User: The target is a bacterial DUF1579 family protein, possibly just one domain of it, and the binder is a 63-residue minibinder.

Target sequence: MYRGELQKLEGVWTGTEQVDMDGARYEATGRWEFHTVFDGRFLLADYIQNAVDKPTSVGHGVFRKDSKTGALTVTWFRSPEPSLTQQSDGVAEGDRLIFVEKIDDVSTRTTYSVALNRLTVITERSKDGSEWMPIFEGSYKRPRG

Starting binder: MEKKFFVEISLEELKNMSKEELIEFFRKVREMIKKKDSGSNDEDGEEFFIEVLEGLREKLKKK

Computed backbone of the complex, before any changes:
Amino acid sequence: MYRGELQKLEGVWTGTEQVDMDGARYEATGRWEFHTVFDGRFLLADYIQNAVDKPTSVGHGVFRKDSKTGALTVTWFRSPEPSLTQQSDGVAEGDRLIFVEKIDDVSTRTTYSVALNRLTVITERSKDGSEWMPIFEGSYKRPRG
Amino acid sequence: MEKKFFVEISLEELKNMSKEELIEFFRKVREMIKKKDSGSNDEDGEEFFIEVLEGLREKLKKK
């Protein structure tokens, strides 16, 4: 009950994405498939991105809610490339799940927002934690059915 | 309902798996969890899943 924040992501979402990272700008399509498991304490995410002239990108995510503190984390495994495990501490604020992590003095913030039948995912990067510049934005809808 | 469907595996077997074996095992565990979790509250399965996740993180983190 208290841990229903992850449940709002449940299901399949497809949409378009804008990537603006490291001098490269391109458009992609993305598909998310989320399954809540273990009474909502975990959310399993499968992500696929396709873009023109780029290999398909696949992610396997595990969102987890600490039962004592309510803190949220997410771990991503990339395939088929050499995998880098990534863990972000997160919070739920209203209709948003916000994960911030720091790697090599660079902070990355990813926000998952659900309103009605729309999912928005925005990743931002900052050198000092105060000036956040978007590097990824995706907007998704549930399949018609 | 018993939770034997996840797998029967020891901690020693997990530690001896290669990166490729662990990734494939992890994908298999995720599919089993998705199929069995409808209406199930399984503490033993959850604990096992956490162990698999931690093992994968250890293997994928370069020392």

What is the site like?

Reply: It lies mostly on strands, where the target's hydrophobic V37, F42, L44, V62 and F77, along with F38 in a loop, sit among charged R41, D46 and R64. The binder covers it with its second and third helices. All structures and binding changes here come from computation, not measurement.

User: How does a first trial with R30Y and K34T stack up against the starting design?

Reply: Behind it, with weaker predicted binding. Binder R30 and K34, on helix 2, both form salt bridges with target D46, and R30 also hydrogen-bonds to the target's backbone. Losing both charges may matter, but the variant's placement is uncertain.

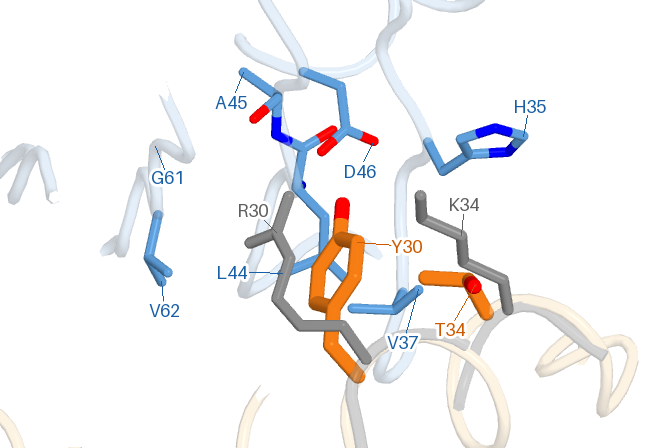
R30Y and K34T overlaid on the earlier pose near target L44 and D46, with old side chains gray, new ones orange and target residues blue. Throughout, dashed lines are the polar contacts of just the one model drawn; some don't hold up in repeat predictions, and the text doesn't count them.

User: Would L53F with L60M bind less well than the start?

Reply: No, it is predicted to bind better. On helix 3, F53 keeps the leucine's contacts with target V62 and F77 and adds T75. M60 still meets target F77 and also reaches P82, S83 and L84. An aromatic ring and a longer, flexible chain plausibly cover more surface, though their contributions cannot be separated. Both carry forward in the best design so far.

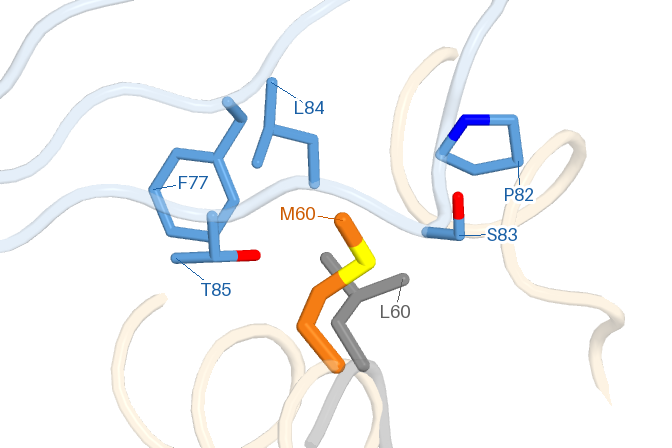
L60M beside target F77, P82, S83 and L84.

User: Can I order E46D on that design without worrying about losing binding?

Reply: No, predicted binding drops sharply. Binder E46, on helix 3, lies against target F38 and F42 and forms a salt bridge with R41. Aspartate keeps the charge but is one carbon shorter, so reach probably matters, although the variant has no reliable pose to confirm it.

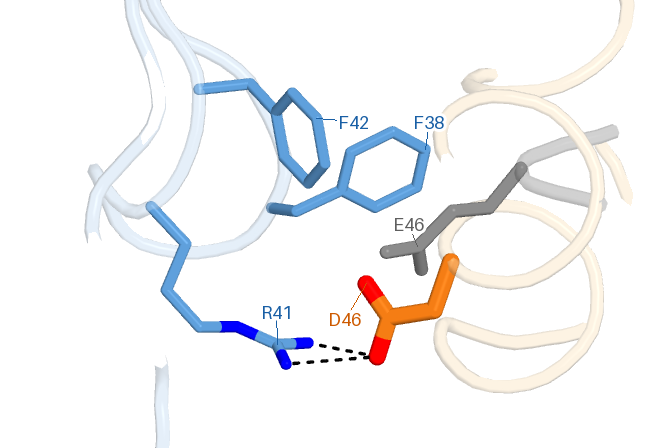
E46D beside target F38, R41 and F42.

User: Would F26R be a gain or a loss?

Reply: A large predicted loss. Binder F26, on helix 2, rests on target V62 and F77. The variant cannot be placed with confidence, but burying a charge against these hydrophobic residues is probably costly.

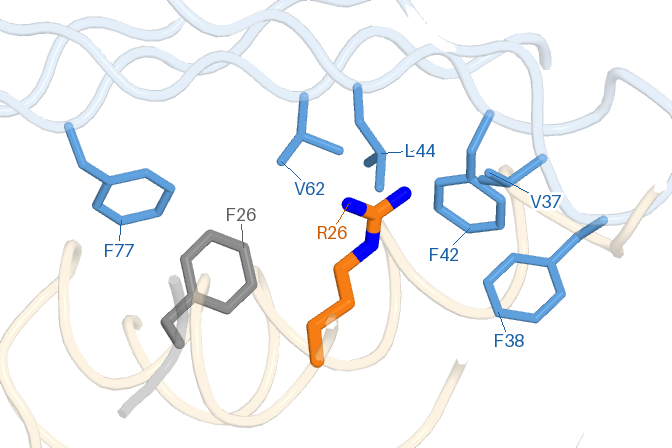
F26R overlaid on the earlier pose near target V62 and F77.

User: Suppose E20D and E46Q were present. Would the binder become poorer?

Reply: Yes, far poorer in the prediction, with no dependable pose. Binder E20 touches target P82 and is shortened here. Glutamine keeps the length of binder E46 but lacks the charge that pairs with target R41. That is a plausible cause, though the trial does not isolate it.

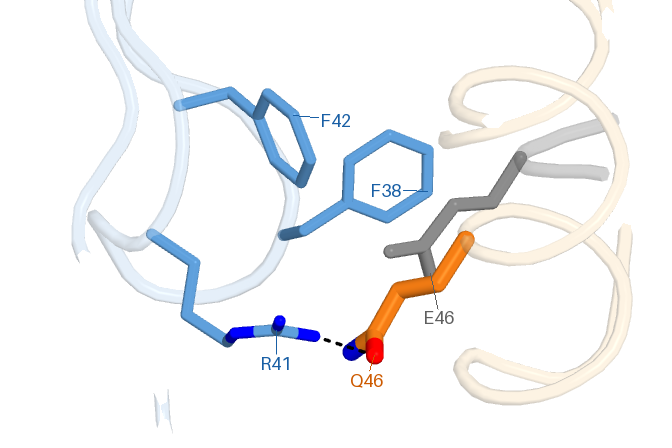
E46Q beside target F38, R41 and F42.

User: True or false: K34R with R57H would outperform the best design so far.

Reply: False, it is expected to underperform badly. Arginine preserves binder K34's charge, which pairs with target D46. Histidine is shorter than binder R57, which lies across target T75 and F77 and hydrogen-bonds to Q87. With the pose unresolved, neither substitution can be singled out.

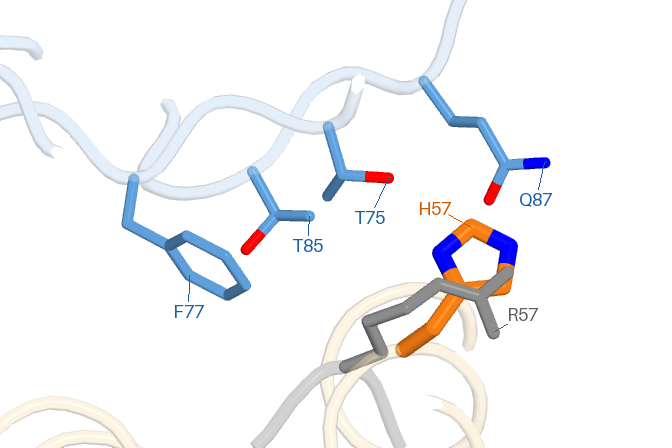
R57H beside target T75, F77 and Q87.

User: How does a trial with D42L, E46Y and L56S stack up?

Reply: Far behind in predicted binding. Binder D42, in a loop, only grazes target F38, while binder L56 rests on target F77. Tyrosine cannot make E46's salt bridge, and serine offers little hydrophobic surface. Both are plausible costs, but no trustworthy pose emerges.

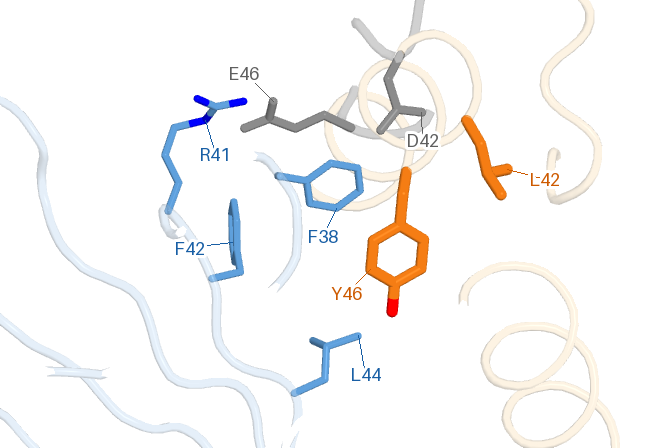
E46Y and D42L overlaid on the earlier pose near target F38, R41 and F42.

User: Would E8K with E54D bind less well?

Reply: Yes, much less well by prediction. Binder E8, on helix 1, has no lasting target contact, whereas E54, on helix 3, forms a salt bridge with target R64. Aspartate might fall short, or the charge reversal might disturb the binder itself. The pose is too uncertain to tell.

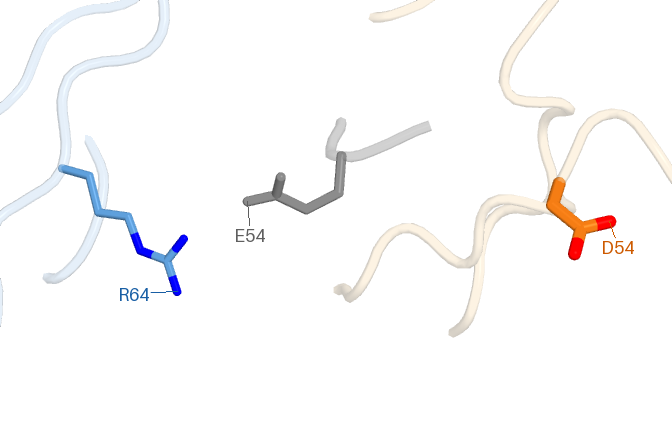
E54D overlaid on the earlier pose near target R64.

User: Can I safely order K19R with K34Y?

Reply: No, expect a steep drop in binding. Binder K19 touches target P82, and arginine keeps its charge. Tyrosine removes the charge that binder K34 offers target D46, making it the likelier culprit, though the variant finds no clear placement.

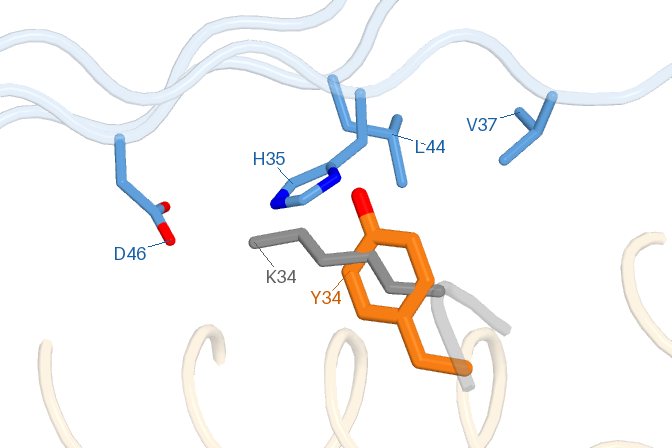
K34Y beside target H35, L44 and D46.

User: Are R30N, F49I and M60Y together a gain or a loss?

Reply: A heavy predicted loss, with no convincing pose. Besides removing binder R30's charge and putting a rigid ring in place of M60, this trial shrinks F49, which spans target F38, F42, L44 and V62. Isoleucine may underfill that hydrophobic patch, but the three effects are entangled.

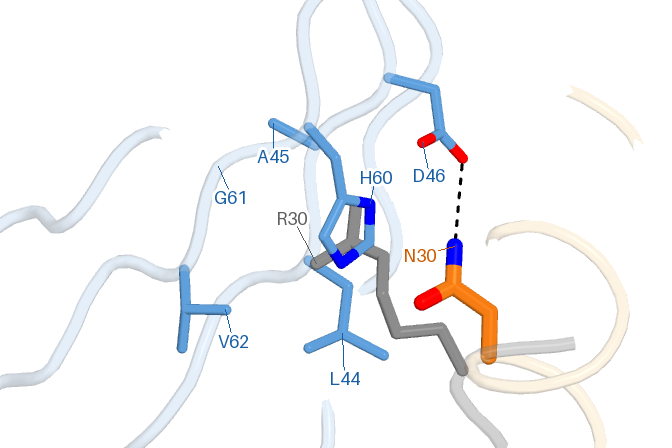
R30N beside target L44, D46 and H60.

User: Suppose K28E, R30S and K34R were present. Would it be a poorer binder?

Reply: No, about as good as before in the prediction, so nothing carries forward. Binder position 28 has no persistent contact either way. S30 trades arginine's salt bridge, backbone bonds and packing for a hydrogen bond to target H60, while R34 keeps the bridge to target D46. R30 therefore looks dispensable, and suspicion for the earlier K34R and R57H loss shifts toward the histidine.

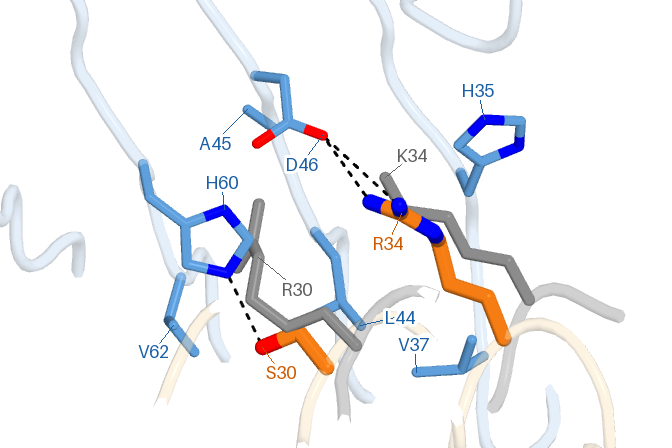
R30S and K34R beside target H35, D46 and H60.

User: True or false: E31S with E46L would outperform the best design so far.

Reply: False, predicted binding is far weaker, and the pose is doubtful. Replacing binder E31 removes a like charge near target D46, which should be helpful in principle. Leucine at binder position 46, however, cannot pair with target R41, suggesting that hydrophobic character is not enough there.

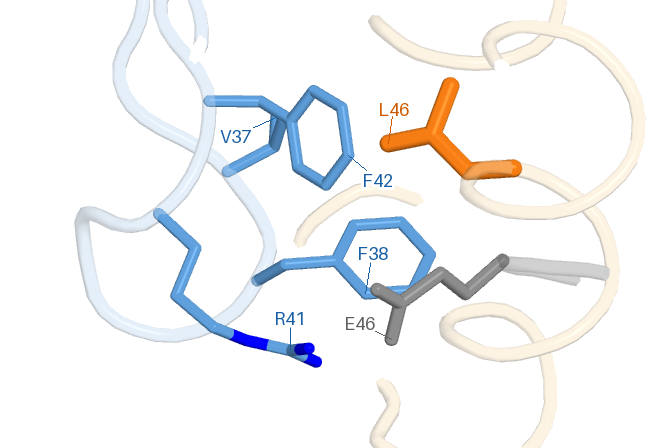
E46L beside target F38, R41 and F42.

User: Where does the combination of F26L, E46R and F49D stand?

Reply: Far behind, as modelled. Leucine shrinks the binder's contact residue for target V62 and F77, arginine brings a positive charge toward target R41, and aspartate puts a charge where binder F49 meets hydrophobic residues. The charges look most disruptive, but without a credible pose this says little about F26L.

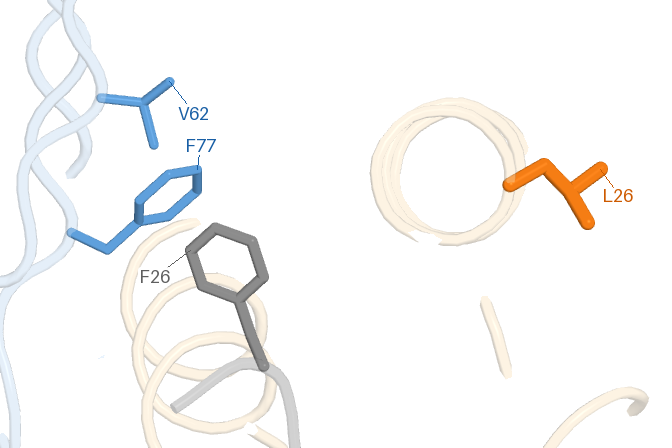
F26L overlaid on the earlier pose near target V62 and F77.

User: Would R30S, I50T and R57V together bind less well?

Reply: No, the prediction is better binding, and all three carry forward. Binder S30 only brushes target L44, and T50 has a fainter contact with target F42 than isoleucine does. V57 loses target T75 and Q87, keeps F77 and gains L84. Binder I23 and K61 also pick up target F77 and L84, respectively. Smaller side chains may let the helices settle onto this hydrophobic region, though no single substitution can take the credit.

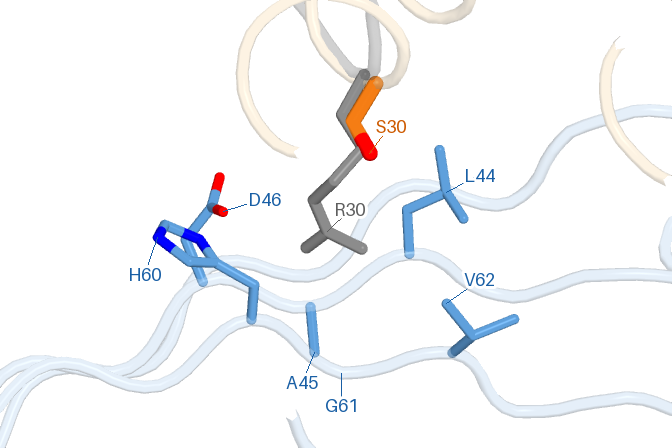
R30S beside target L44, D46 and H60.

User: Can I order K34N with G45A on this new design without losing binding?

Reply: No, predicted binding drops. Binder N34 still touches target H35 but loses L44 and the salt bridge to D46. Binder position 45 only skims target F38 with either residue. Farther away, binder M60 and K61 lose target L84. The missing bridge may matter more now that R30 is gone.

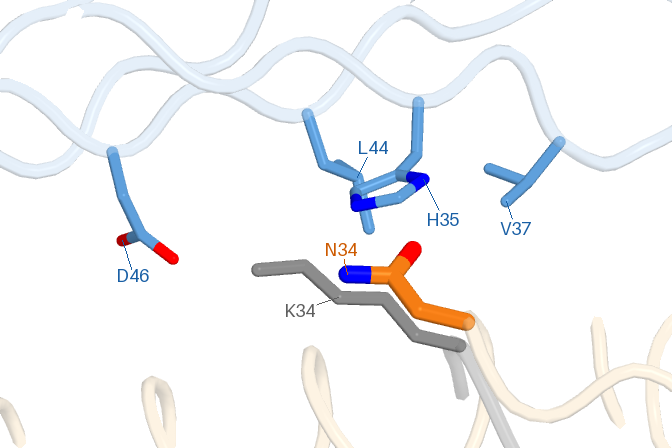
K34N beside target H35, L44 and D46.

User: Would K34H with E46K be a gain or a loss?

Reply: A large computed loss. Histidine is short and mostly neutral, a poor replacement for binder K34 opposite target D46, and lysine at binder position 46 should repel target R41. Both salt bridges are probably lost, though the pose is unreliable.

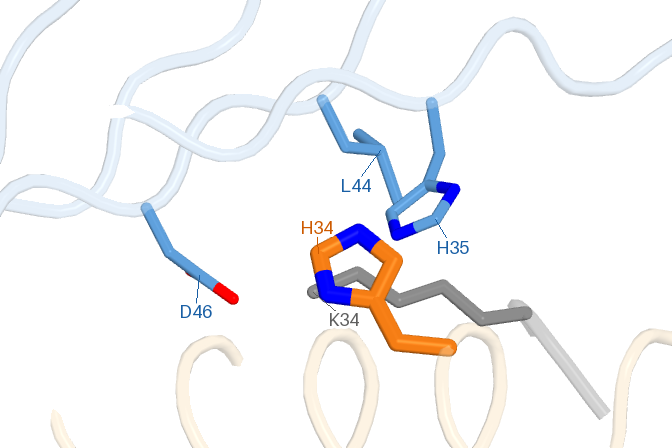
K34H beside target H35, L44 and D46.

User: Suppose D37Y were present. Would the binder become poorer?

Reply: No, it is predicted to be better, and Y37 carries forward. Neither residue at this position, at the end of helix 2, contacts the target consistently in this trial. Elsewhere, binder I23 gains target H60 and binder F53 gains target R64, while binder I23 and F26 lose target F77 and binder K19 loses target P82. These shifts do not clearly explain the gain.

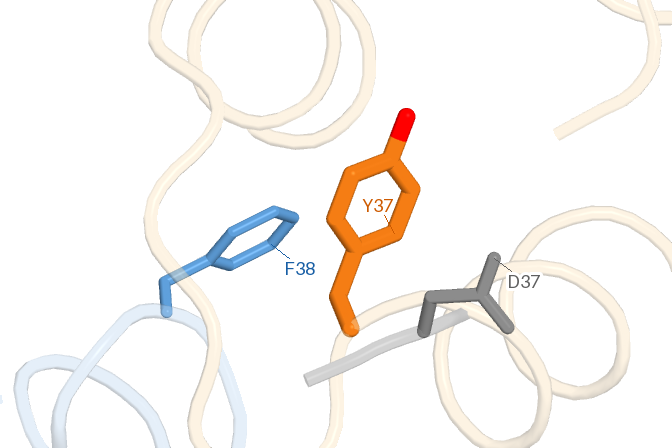
D37Y near target F38, with the old binder overlaid on the new pose.

User: True or false: adding D42I would outperform the best design so far.

Reply: False, it is predicted to fall far short, with no well-defined pose. Binder D42 has only a glancing contact with target F38, which cannot account for this. Aspartate may help shape the loop before helix 3, a role that hydrophobic isoleucine, or the leucine tried earlier, would fill poorly.

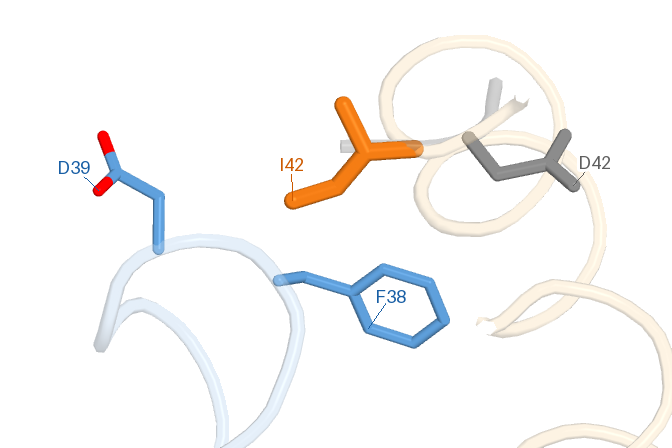
D42I near target F38 and D39.

User: How does F26M with L56V stack up?

Reply: Ahead in predicted binding, so both are kept. Binder M26 rests on target F77, where F26 by now meets only V62, and the smaller V56 retains target F77. Binder I23 regains target F77, binder K19 regains target P82, and binder S30 hydrogen-bonds to target H60, while a few other contacts lapse, including binder V57's with target F77. Slimmer hydrophobic side chains may fit better around that ring, but the two are not tested separately.

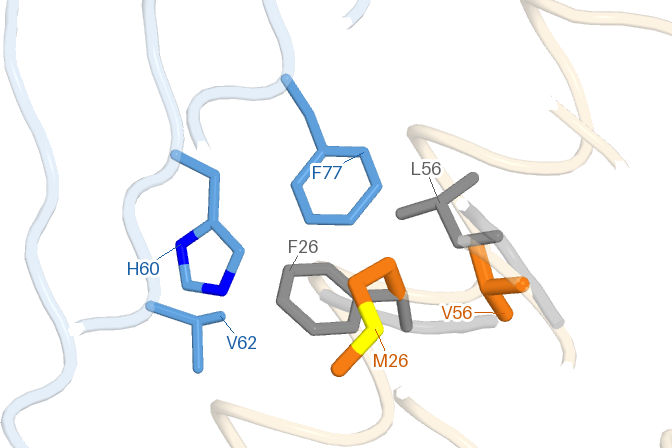
F26M and L56V beside target H60, V62 and F77.

User: Which design is best overall?

Reply: The one carrying F26M, R30S, D37Y, I50T, L53F, L56V, R57V and L60M. It is predicted to bind far better than the start, with a confidently modelled interface in which binder Y37 now lies against target F38.

Final binder: MEKKFFVEISLEELKNMSKEELIEFMRKVSEMIKKKYSGSNDEDGEEFFTEVFEGVVEKMKKK

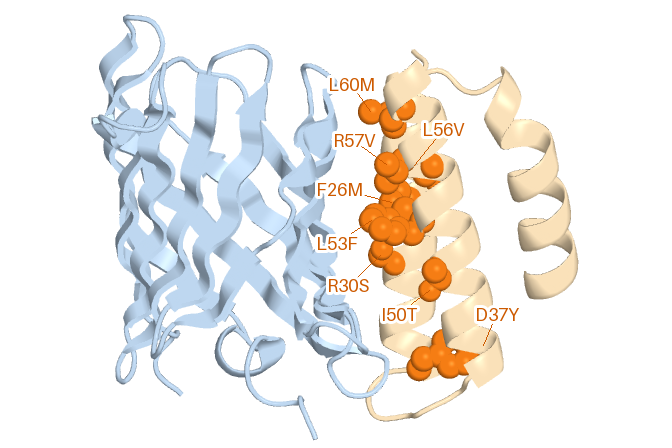
The whole final complex, with the target pale blue, the binder pale orange and side chains that differ from the start as orange spheres.

User: What does this target want from a binder?

Reply: The predictions favor hydrophobic coverage of the strands. Binder I33 and F49 cover the patch around target F38, F53 spans target V62, T75 and F77, and I23, M26 and V56 gather around target F77. Binder V57 and M60 extend the contact to target L84. A small serine suffices at binder position 30, facing target H60.

They also favor long, complementary charges around that patch: binder E46 for target R41, lysine or possibly arginine at binder 34 for target D46, and, less certainly, binder E54 for target R64.

Above all, they argue against replacing binder E46, since every variant that does so fares far worse, even with aspartate alone. They also disfavor neutral residues at binder 34, hydrophobic residues in place of binder D42, and a charge at binder 26 or, probably, 49.